The surface covered by this nanobody (VHH) lies on the bacterial pyrroloquinoline quinone biosynthesis peptide chaperone PqqD. It is largely helical, bordered by a strand and loops, and mixes nonpolar side chains with polar and charged ones. All structures are computed and each edit's effect is inferred from how the predicted interface is rated, so nothing here is measured.

Target sequence: MTTPHATPQAIPRLRRGVRCAYDRTRDTDVVLFPEGVLLLNPTASAVLDACDGATSIAAITHTLATEFHGVQATDILDLLTRLAARRVVDLD

Starting binder sequence: QLQLVESGGGLVQAGGSMRLSCAASRNIFFYDMGWHRQAPGKQRELVAKIFGSSTNYADSVKGRFTISRDNTKNTVYLQMNSLKVEDTAVYYCAARDGLDGDLYWGQGTQVTVSS

The two are predicted to dock like this:
């Protein structure tokens, strides 16, 4: 029996010590976390802005589809899995 | 590792049209995608990029070339119209990771525009 992958029903949240900010010098969104800083492009930034610990990946996908054509829950899950590997978000 | 494979290049007469395709080995929604080209004896130059809902083009191709993407097929396109001899180059697909800025390149496809 295999454990299924995380599903669009998962609810992402920022880990402790993570903050999102706007960097005026670089004119871009950044994520500040204990291990460093990430410079986010607009689509990645939009996903992290929606990680409030109360909104499922499916609901985030629905919201972002109003702004970005062709977004799917699997896209967002992939990004969040990469961010979880960097200790920026939590998917449990 | 993200892999990019270009296709659609070849020989075309000046004034003609051609569409290039770039197939990605995985989801590209969170990548900034682009096309670059390198003519013989010249440096590689940006031709077009698509990022979020925005596009950007080199001045030399504005109004003639259109970049687009189909995220469900992990594919990026470059529609090239009104081709000129000076558009002759190897065209490369590029992807910049929207999270860490890592840059990935395809192997390139030759476009040759004859007069």
């Amino acid at each position: 029996m295999t454990t299924p992958h995380a599903t669009p029903q998962a609810i992402p949240r920022l880990r402790r010590g993570v903050r999102c900010a706007y960097d005026r010098t670089r004119d871009t969104d950044v994520v500040l976390f204990p291990e460093g800083v990430l410079l986010l492009n607009p689509t990645a930034s939009a996903v992290l802005d929606a990680c409030d610990g109360a909104t499922s990946i499916a609901a985030i996908t629905h919201t972002l589809a109003t702004e970005f054509h062709g977004v799917q829950a699997t896209d967002i899950l992939d990004l969040l899995t990469r961010l979880a590997a960097r200790r920026v978000v939590d998917l449990d | 590792q993200l892999q990019l494979v270009e296709s659609g290049g070849g020989l075309v007469q000046a004034g003609g049209s051609m569409r290039l395709s770039c197939a990605a080995s995985r989801n590209i929604f969170f990548y900034d995608m682009g096309w670059h080209r390198q003519a013989p004896g010249k440096q590689r130059e940006l031709v077009a990029k698509i990022f979020g809902s925005s596009t950007n083009y080199a001045d030399s191709v504005k109004g003639r070339f259109t970049i687009s993407r189909d995220n469900t097929k992990n594919t990026v396109y470059l529609q090239m119209n009104s081709l000129k001899v000076e558009d002759t180059a190897v065209y490369y697909c590029a992807a910049r990771d929207g999270l860490d800025g890592d840059l990935y390149w395809g192997q390139g496809t030759q476009v040759t525009v004859s007069s």

Residues are numbered sequentially along each chain, not by an antibody scheme. Every edit is in the binder, and each round is compared with the working design, the best one so far.

Round 1 combines p.Ser53Asp + p.Gly98Asn. Ser53 in CDR2 only grazes target Phe68, while Gly98 in CDR3 shares a backbone-to-backbone hydrogen bond with target Asn41. Predicted affinity falls sharply, and the starting design stays. The variant has no reliable placement on the target, so its contacts cannot be read and neither edit can be singled out.

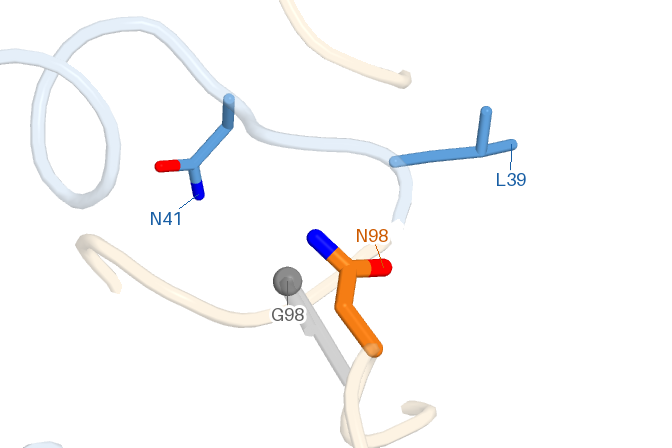
The p.Gly98Asn site beside target Leu39 and Asn41, with the old residue gray, the new one orange and target residues blue. These views use one predicted model apiece and draw its polar contacts as dashes; the text follows the consensus of the predictions, so the two can differ.

Round 2 makes p.Asn27Tyr in CDR1, where the asparagine lies against target Asp75 and hydrogen-bonds to it. Predicted affinity falls, and the edit is dropped. Tyr27 still touches Asp75 but loses the bond, suggesting that a short amide serves this carboxylate better than a bulky ring does.

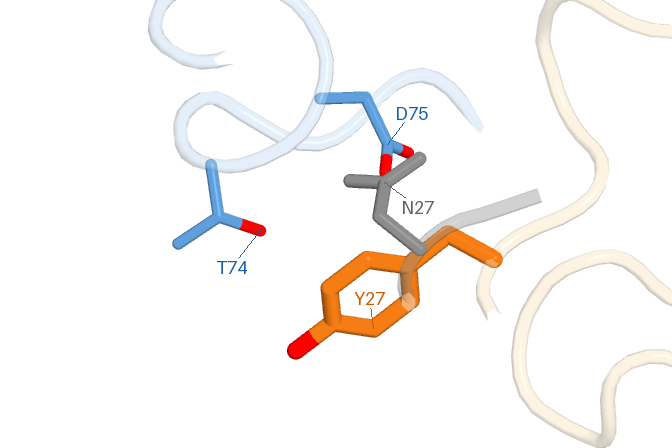
The p.Asn27Tyr edit with target Thr74 and Asp75.

In round 3, p.Phe29Ile replaces a CDR1 ring that rests on target Thr43, Phe68 and Val71. The result is a fall in predicted affinity, so Phe29 remains. Isoleucine contacts target Val71 and Asp75 but misses Thr43 and Phe68. The smaller, branched chain probably cannot span the patch as the aromatic ring does.

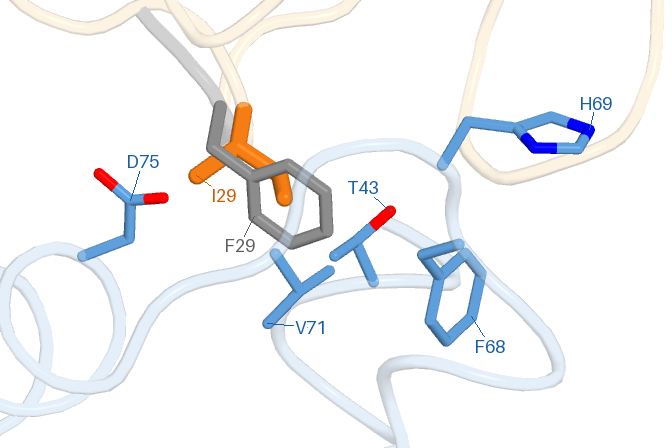
The p.Phe29Ile edit among target Thr43, Phe68, Val71 and Asp75.

Round 4 pairs p.Asn27Tyr + p.Phe29Met, altering both the hydrogen-bond partner of target Asp75 and the ring against target Thr43, Phe68 and Val71. Predicted affinity falls steeply, and both are discarded. No dependable complex emerges. The loss exceeds that from Tyr27 alone, which suggests that removing the Phe29 ring adds to it.

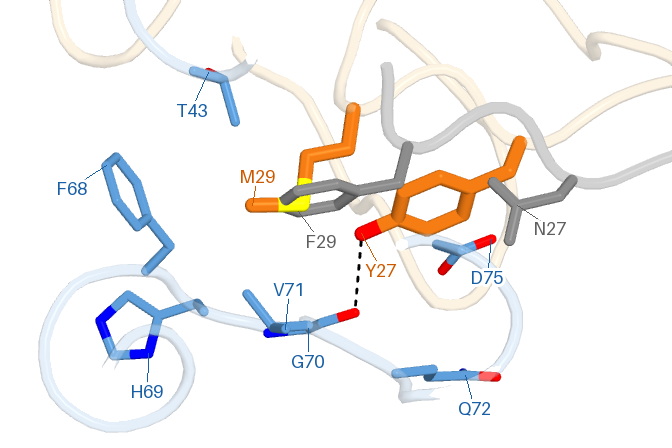
The p.Asn27Tyr + p.Phe29Met edits near target Thr43, Phe68, Val71 and Asp75.

Round 5 tests p.Leu99Ile in CDR3, where leucine sits against target Leu79, Arg82 and Leu83. Predicted affinity rises, and Ile99 enters the working design. It keeps those helix contacts and also reaches target Leu40 on the strand. The two residues are equal in size, so the gain probably reflects shape, with branching nearer the backbone fitting this mostly nonpolar site better.

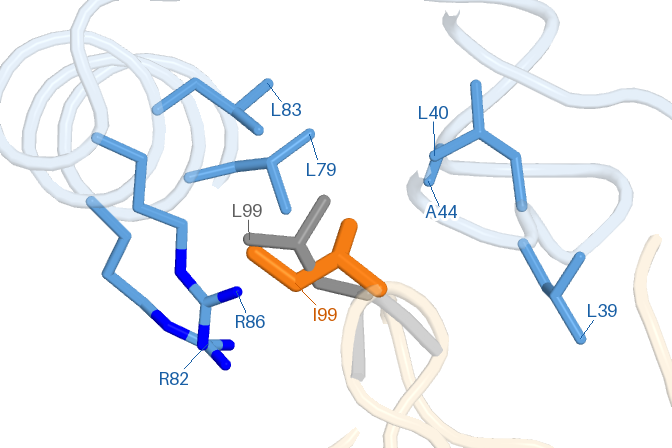
The p.Leu99Ile edit with target Leu40, Leu79, Arg82 and Leu83.

In round 6, p.Asp32Glu lengthens a CDR1 side chain that touches and hydrogen-bonds to target Asn41. A large fall in predicted affinity follows, and Asp32 is retained. The variant cannot be placed with confidence. Because the charge is unchanged, the likely problem is reach: an extra methylene may carry the carboxylate out of bonding position.

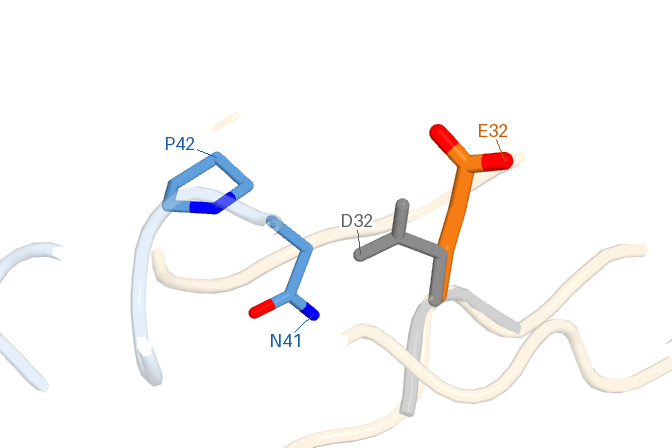
The p.Asp32Glu variant laid onto the earlier pose, beside target Asn41 and Pro42.

Round 7 introduces p.Phe30Ala + p.Gly98Ala. Both original residues bond to target Asn41 through their backbones, and the Phe30 ring in CDR1 covers target Thr43, Ala44, Val47, Asp75, Ile76 and Leu79. Predicted affinity falls markedly, and neither edit is kept. Ala30 makes only glancing contact, and Ala98 touches Asn41 without the backbone bond. Elsewhere, binder Phe29 gains target Val47 and Ile76, a backbone bond to target Thr43 passes from Phe29 to binder Gly52, and Ile99 loses target Leu40. Losing the Asn41 bonds is a plausible cause, though the edits are not separated.

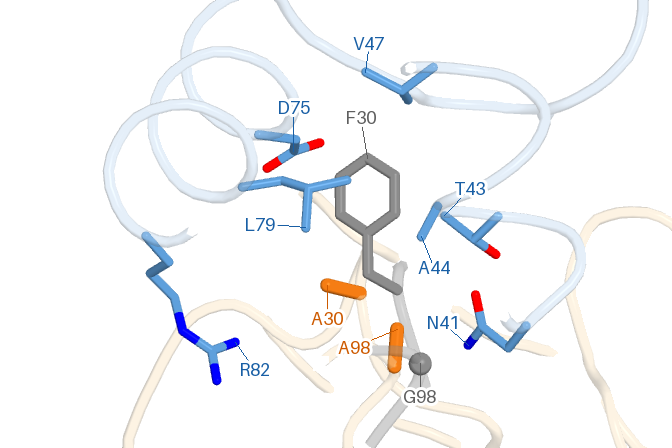
The p.Phe30Ala + p.Gly98Ala edits with target Asn41, Thr43, Leu79 and Arg82.

Round 8 applies p.Asp32Glu + p.Ile99Phe. Asp32 bonds to target Asn41, and Ile99 meets target Leu40, Leu79, Arg82 and Leu83. Predicted affinity falls far below that of the working design, which stands. No trustworthy pose is available, and since Glu32 alone causes a large loss, little can be concluded about Phe99.

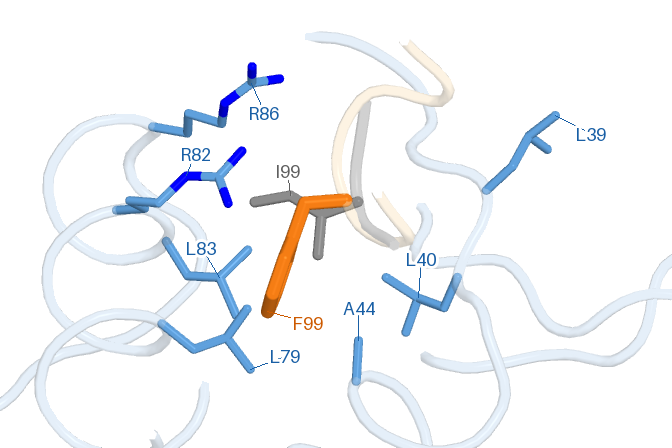
The p.Ile99Phe edit laid onto the earlier pose, near target Leu40, Leu79, Arg82 and Leu83.

In round 9, p.Phe30Ser puts a small hydroxyl side chain in place of the ring covering target Thr43, Ala44, Val47, Asp75, Ile76 and Leu79. Predicted affinity rises, and the edit is carried forward. Ser30 preserves the backbone bond to target Asn41 and the Leu79 contact, and adds a hydrogen bond to target Arg82. Binder Phe29 picks up Ile76, and Asn27 shifts its packing from Asp75 to target Asp78. These gains apparently outweigh the costs: binder Arg26 approaches the like-charged Arg82, and bonds from Phe29 to target Thr43 and from binder Asn71 to target His69 disappear.

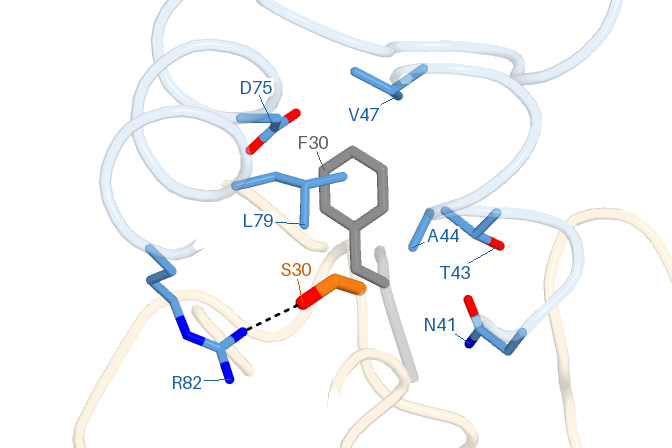
The p.Phe30Ser edit among target Asn41, Thr43, Leu79 and Arg82.

Round 10 brings p.Ser53Asp + p.Gly101Ser. Ser53 now just brushes target Glu67, and Gly101 in CDR3 has no consistent partner. With this pair, predicted affinity rises, and both join the working design. Asp53 lies against target Phe68 and His69 and hydrogen-bonds to the backbone and side chain of His69, whereas Ser101 scarcely reaches target Leu39. Binder Tyr31 gains contact with target Arg82, and Ile99 loses target Leu79. A carboxylate anchoring the His69 loop is a plausible explanation, but neither edit is tested alone.

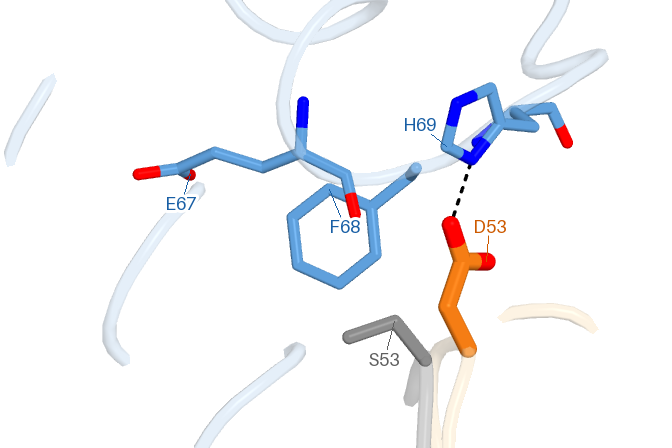
The p.Ser53Asp edit beside target Glu67, Phe68 and His69.

Round 11 tries p.Ser30Met + p.Ile99Leu. Ser30 bonds to target Asn41 and Arg82 and touches Leu79, while Ile99 rests on target Arg82 and Leu83. Predicted affinity falls heavily, and the pair is set aside. The modelled placement is too uncertain to interpret. Methionine lacks the serine hydroxyl and leucine reverses an earlier gain, so both may contribute.

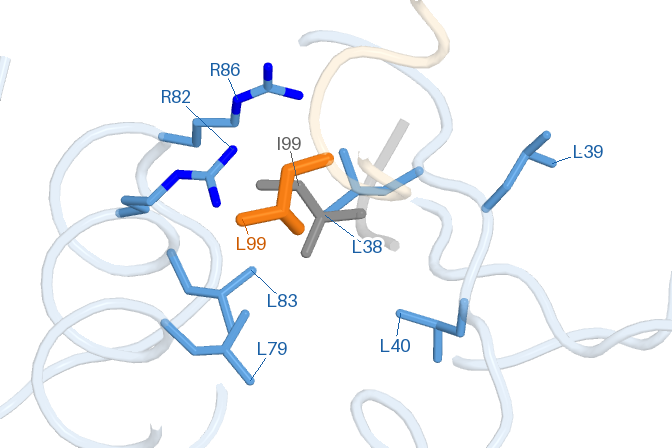
The p.Ile99Leu edit with target Leu40, Leu79, Arg82 and Leu83.

In round 12, p.Ser30Phe restores the original ring where serine engages target Asn41, Leu79 and Arg82. Predicted affinity falls, so Ser30 stays. Phe30 keeps the backbone bond and fills a broad patch that includes target Val47, Leu64 and Ile76, and binder Arg26, Ile99 and Asp100 also gain contacts. However, the hydrogen bond to Arg82 is gone, and binder Phe29 loses target Phe68 and Ile76. The adjacent rings may compete for one surface, so wider packing at one position need not improve the whole.

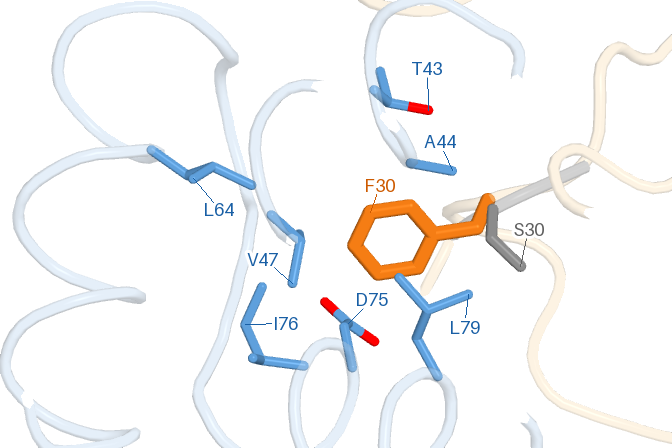
The p.Ser30Phe edit among target Thr43, Val47, Leu64, Ile76 and Leu79.

Round 13 makes p.Ile99Phe alone, at the contact with target Arg82 and Leu83. Here predicted affinity falls, and isoleucine is kept. The ring retains both partners and adds target Leu38 and Leu79, but binder Asp100 loses its salt bridge to target Arg86. The added bulk seems to cost a neighboring charge pair worth more than the new packing.

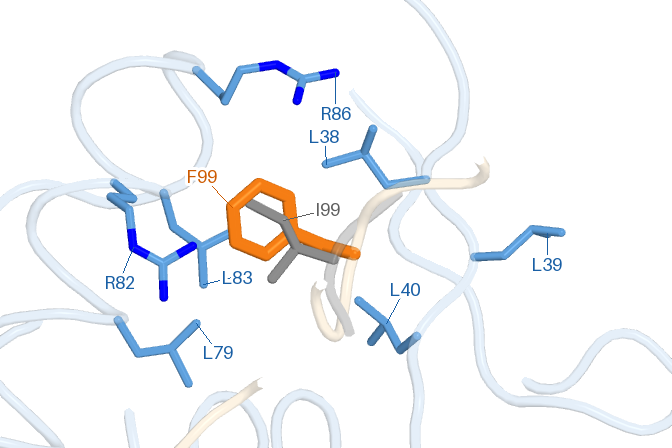
The p.Ile99Phe edit with target Leu38, Leu79, Arg82, Leu83 and Arg86.

Round 14 shortens the same side chain against target Arg82 and Leu83 with p.Ile99Val. Predicted affinity falls, leaving the working design unchanged. Val99 touches only Leu83, and binder Asp53 no longer lies against target His69. Valine branches as isoleucine does but appears too short for the site.

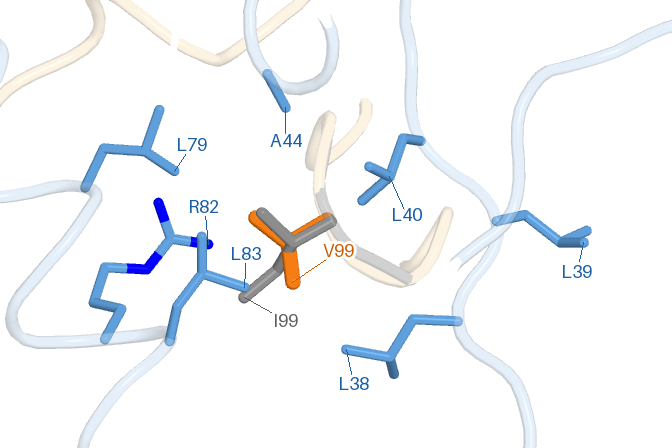
The p.Ile99Val edit near target Leu79, Arg82 and Leu83.

In round 15, p.Gly98Tyr adds a side chain where the binder backbone bonds to that of target Asn41. The fall in predicted affinity is large, and Gly98 remains. Tyr98 touches Asn41 without that bond. The interface rearranges: binder Phe29 and Phe51 gain contacts, but Asn27 loses its bond to target Asp75, and Tyr31 and Asp53 lose packing with target Arg82 and Phe68, respectively. Glycine probably permits a close backbone approach that side chains obstruct, consistent with the earlier Asn98 and Ala98 variants.

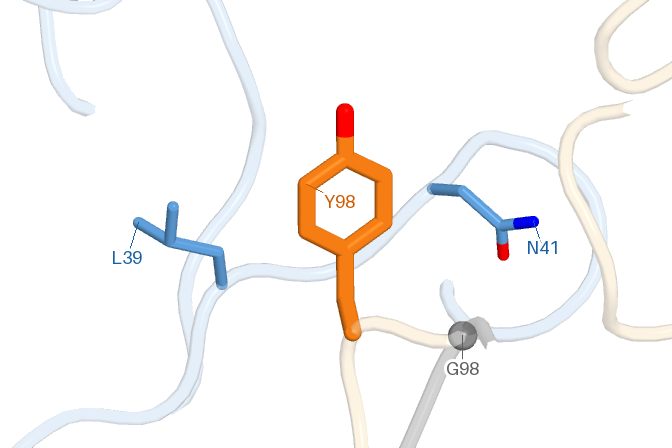
The p.Gly98Tyr edit beside target Leu39 and Asn41, with the old binder laid onto the new pose.

Round 16 tests p.Ile99Met, again at the contact with target Arg82 and Leu83. Predicted affinity falls sharply, and the edit is rejected. Without a reliable pose, contacts cannot explain the result, although a flexible, unbranched chain may fill the site less securely.

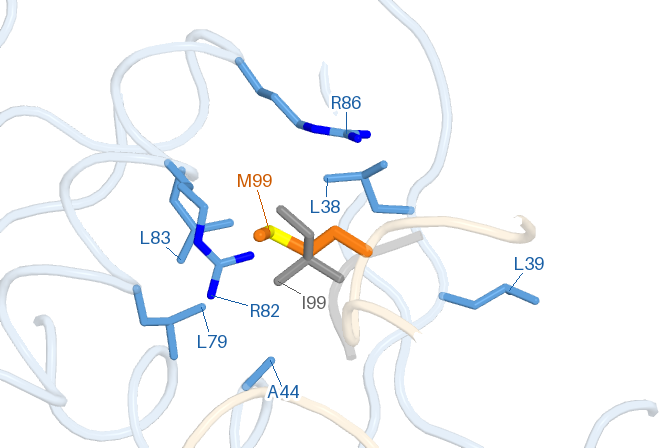
The p.Ile99Met edit among target Leu38, Leu79, Arg82 and Leu83.

Round 17 combines p.Phe29Ser + p.Ile99Phe. Phe29 now spans target Thr43, Val47, Phe68, Val71, Asp75 and Ile76, and Ile99 meets target Arg82 and Leu83. Predicted affinity falls steeply, and neither edit is adopted. No convincing complex is modelled. Phe99 alone is less costly, so removing the ring at position 29 probably deepens the loss.

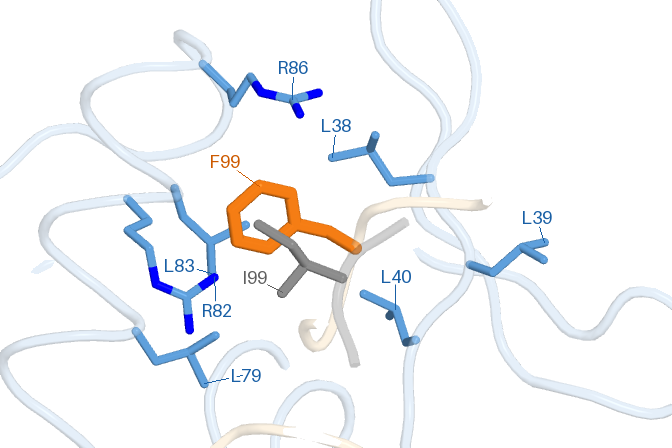
The p.Ile99Phe edit near target Leu38, Leu79, Arg82 and Leu83.

Round 18 makes p.Gly98Gln + p.Asp100Tyr in CDR3, where Gly98 bonds to the backbone of target Asn41 and Asp100 forms a salt bridge with target Arg86. Predicted affinity falls by a wide margin, and both are dropped. Gln98 touches target Leu40 and Asn41 and bonds to the Asn41 backbone, but the backbone-to-backbone pairing is lost. Tyr100 lies against target Arg82 and Arg86 with no charge to offer. Despite some new contacts elsewhere, binder Ser30 loses its Asn41 bond and Phe29 leaves target Phe68 and Val71. Either edit could be responsible.

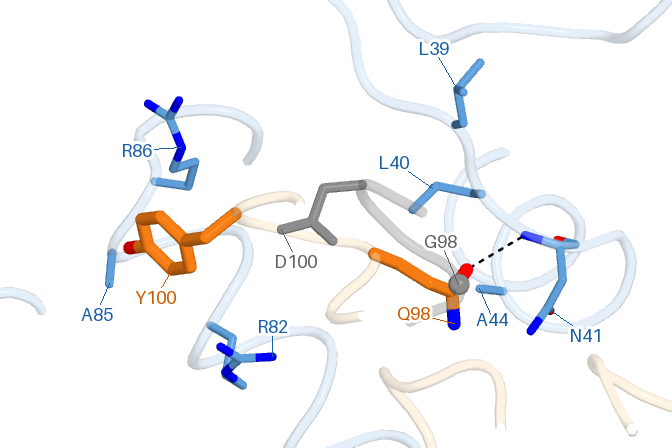
The p.Gly98Gln + p.Asp100Tyr edits with target Leu40, Asn41, Arg82 and Arg86.

The best design overall is that of round 10, carrying p.Phe30Ser + p.Ser53Asp + p.Leu99Ile + p.Gly101Ser. Its predicted affinity is far above that of the start, and its interface is modelled with confidence.

Final binder sequence: QLQLVESGGGLVQAGGSMRLSCAASRNIFSYDMGWHRQAPGKQRELVAKIFGDSTNYADSVKGRFTISRDNTKNTVYLQMNSLKVEDTAVYYCAARDGIDSDLYWGQGTQVTVSS

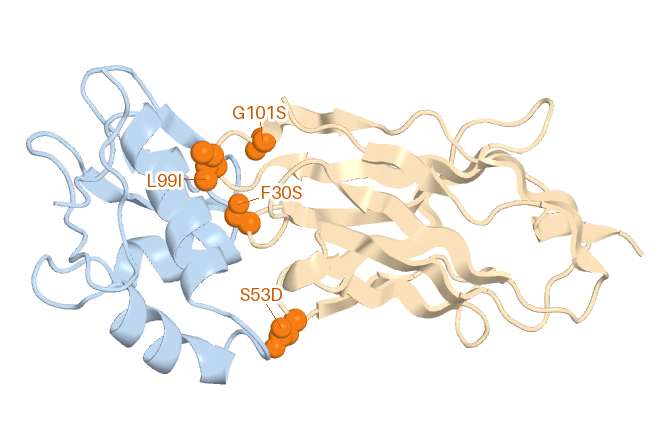
The whole final complex, with the target pale blue, the binder pale orange and side chains that differ from the start as orange spheres.

For this face of PqqD, the predictions favor a binder that surrounds target Asn41 with hydrogen bonds from the backbones of Gly98 and Ser30 and from a short carboxylate at position 32. They favor an aromatic ring at binder position 29 on the patch around target Phe68 and Val71, a small hydroxyl at position 30 facing target Arg82, and isoleucine at position 99 against target Leu83. Polar partners complete the modelled interface: binder Asn27 for target Asp75, Tyr31 and Asp97 for target Arg82, Asp100 for target Arg86, and Asp53, adopted together with Ser101, for target His69. The predictions disfavor adding a side chain at binder position 98, lengthening the acid at 32, removing the ring at 29, placing a ring at 27 or 30, and changing the size or branching at 99.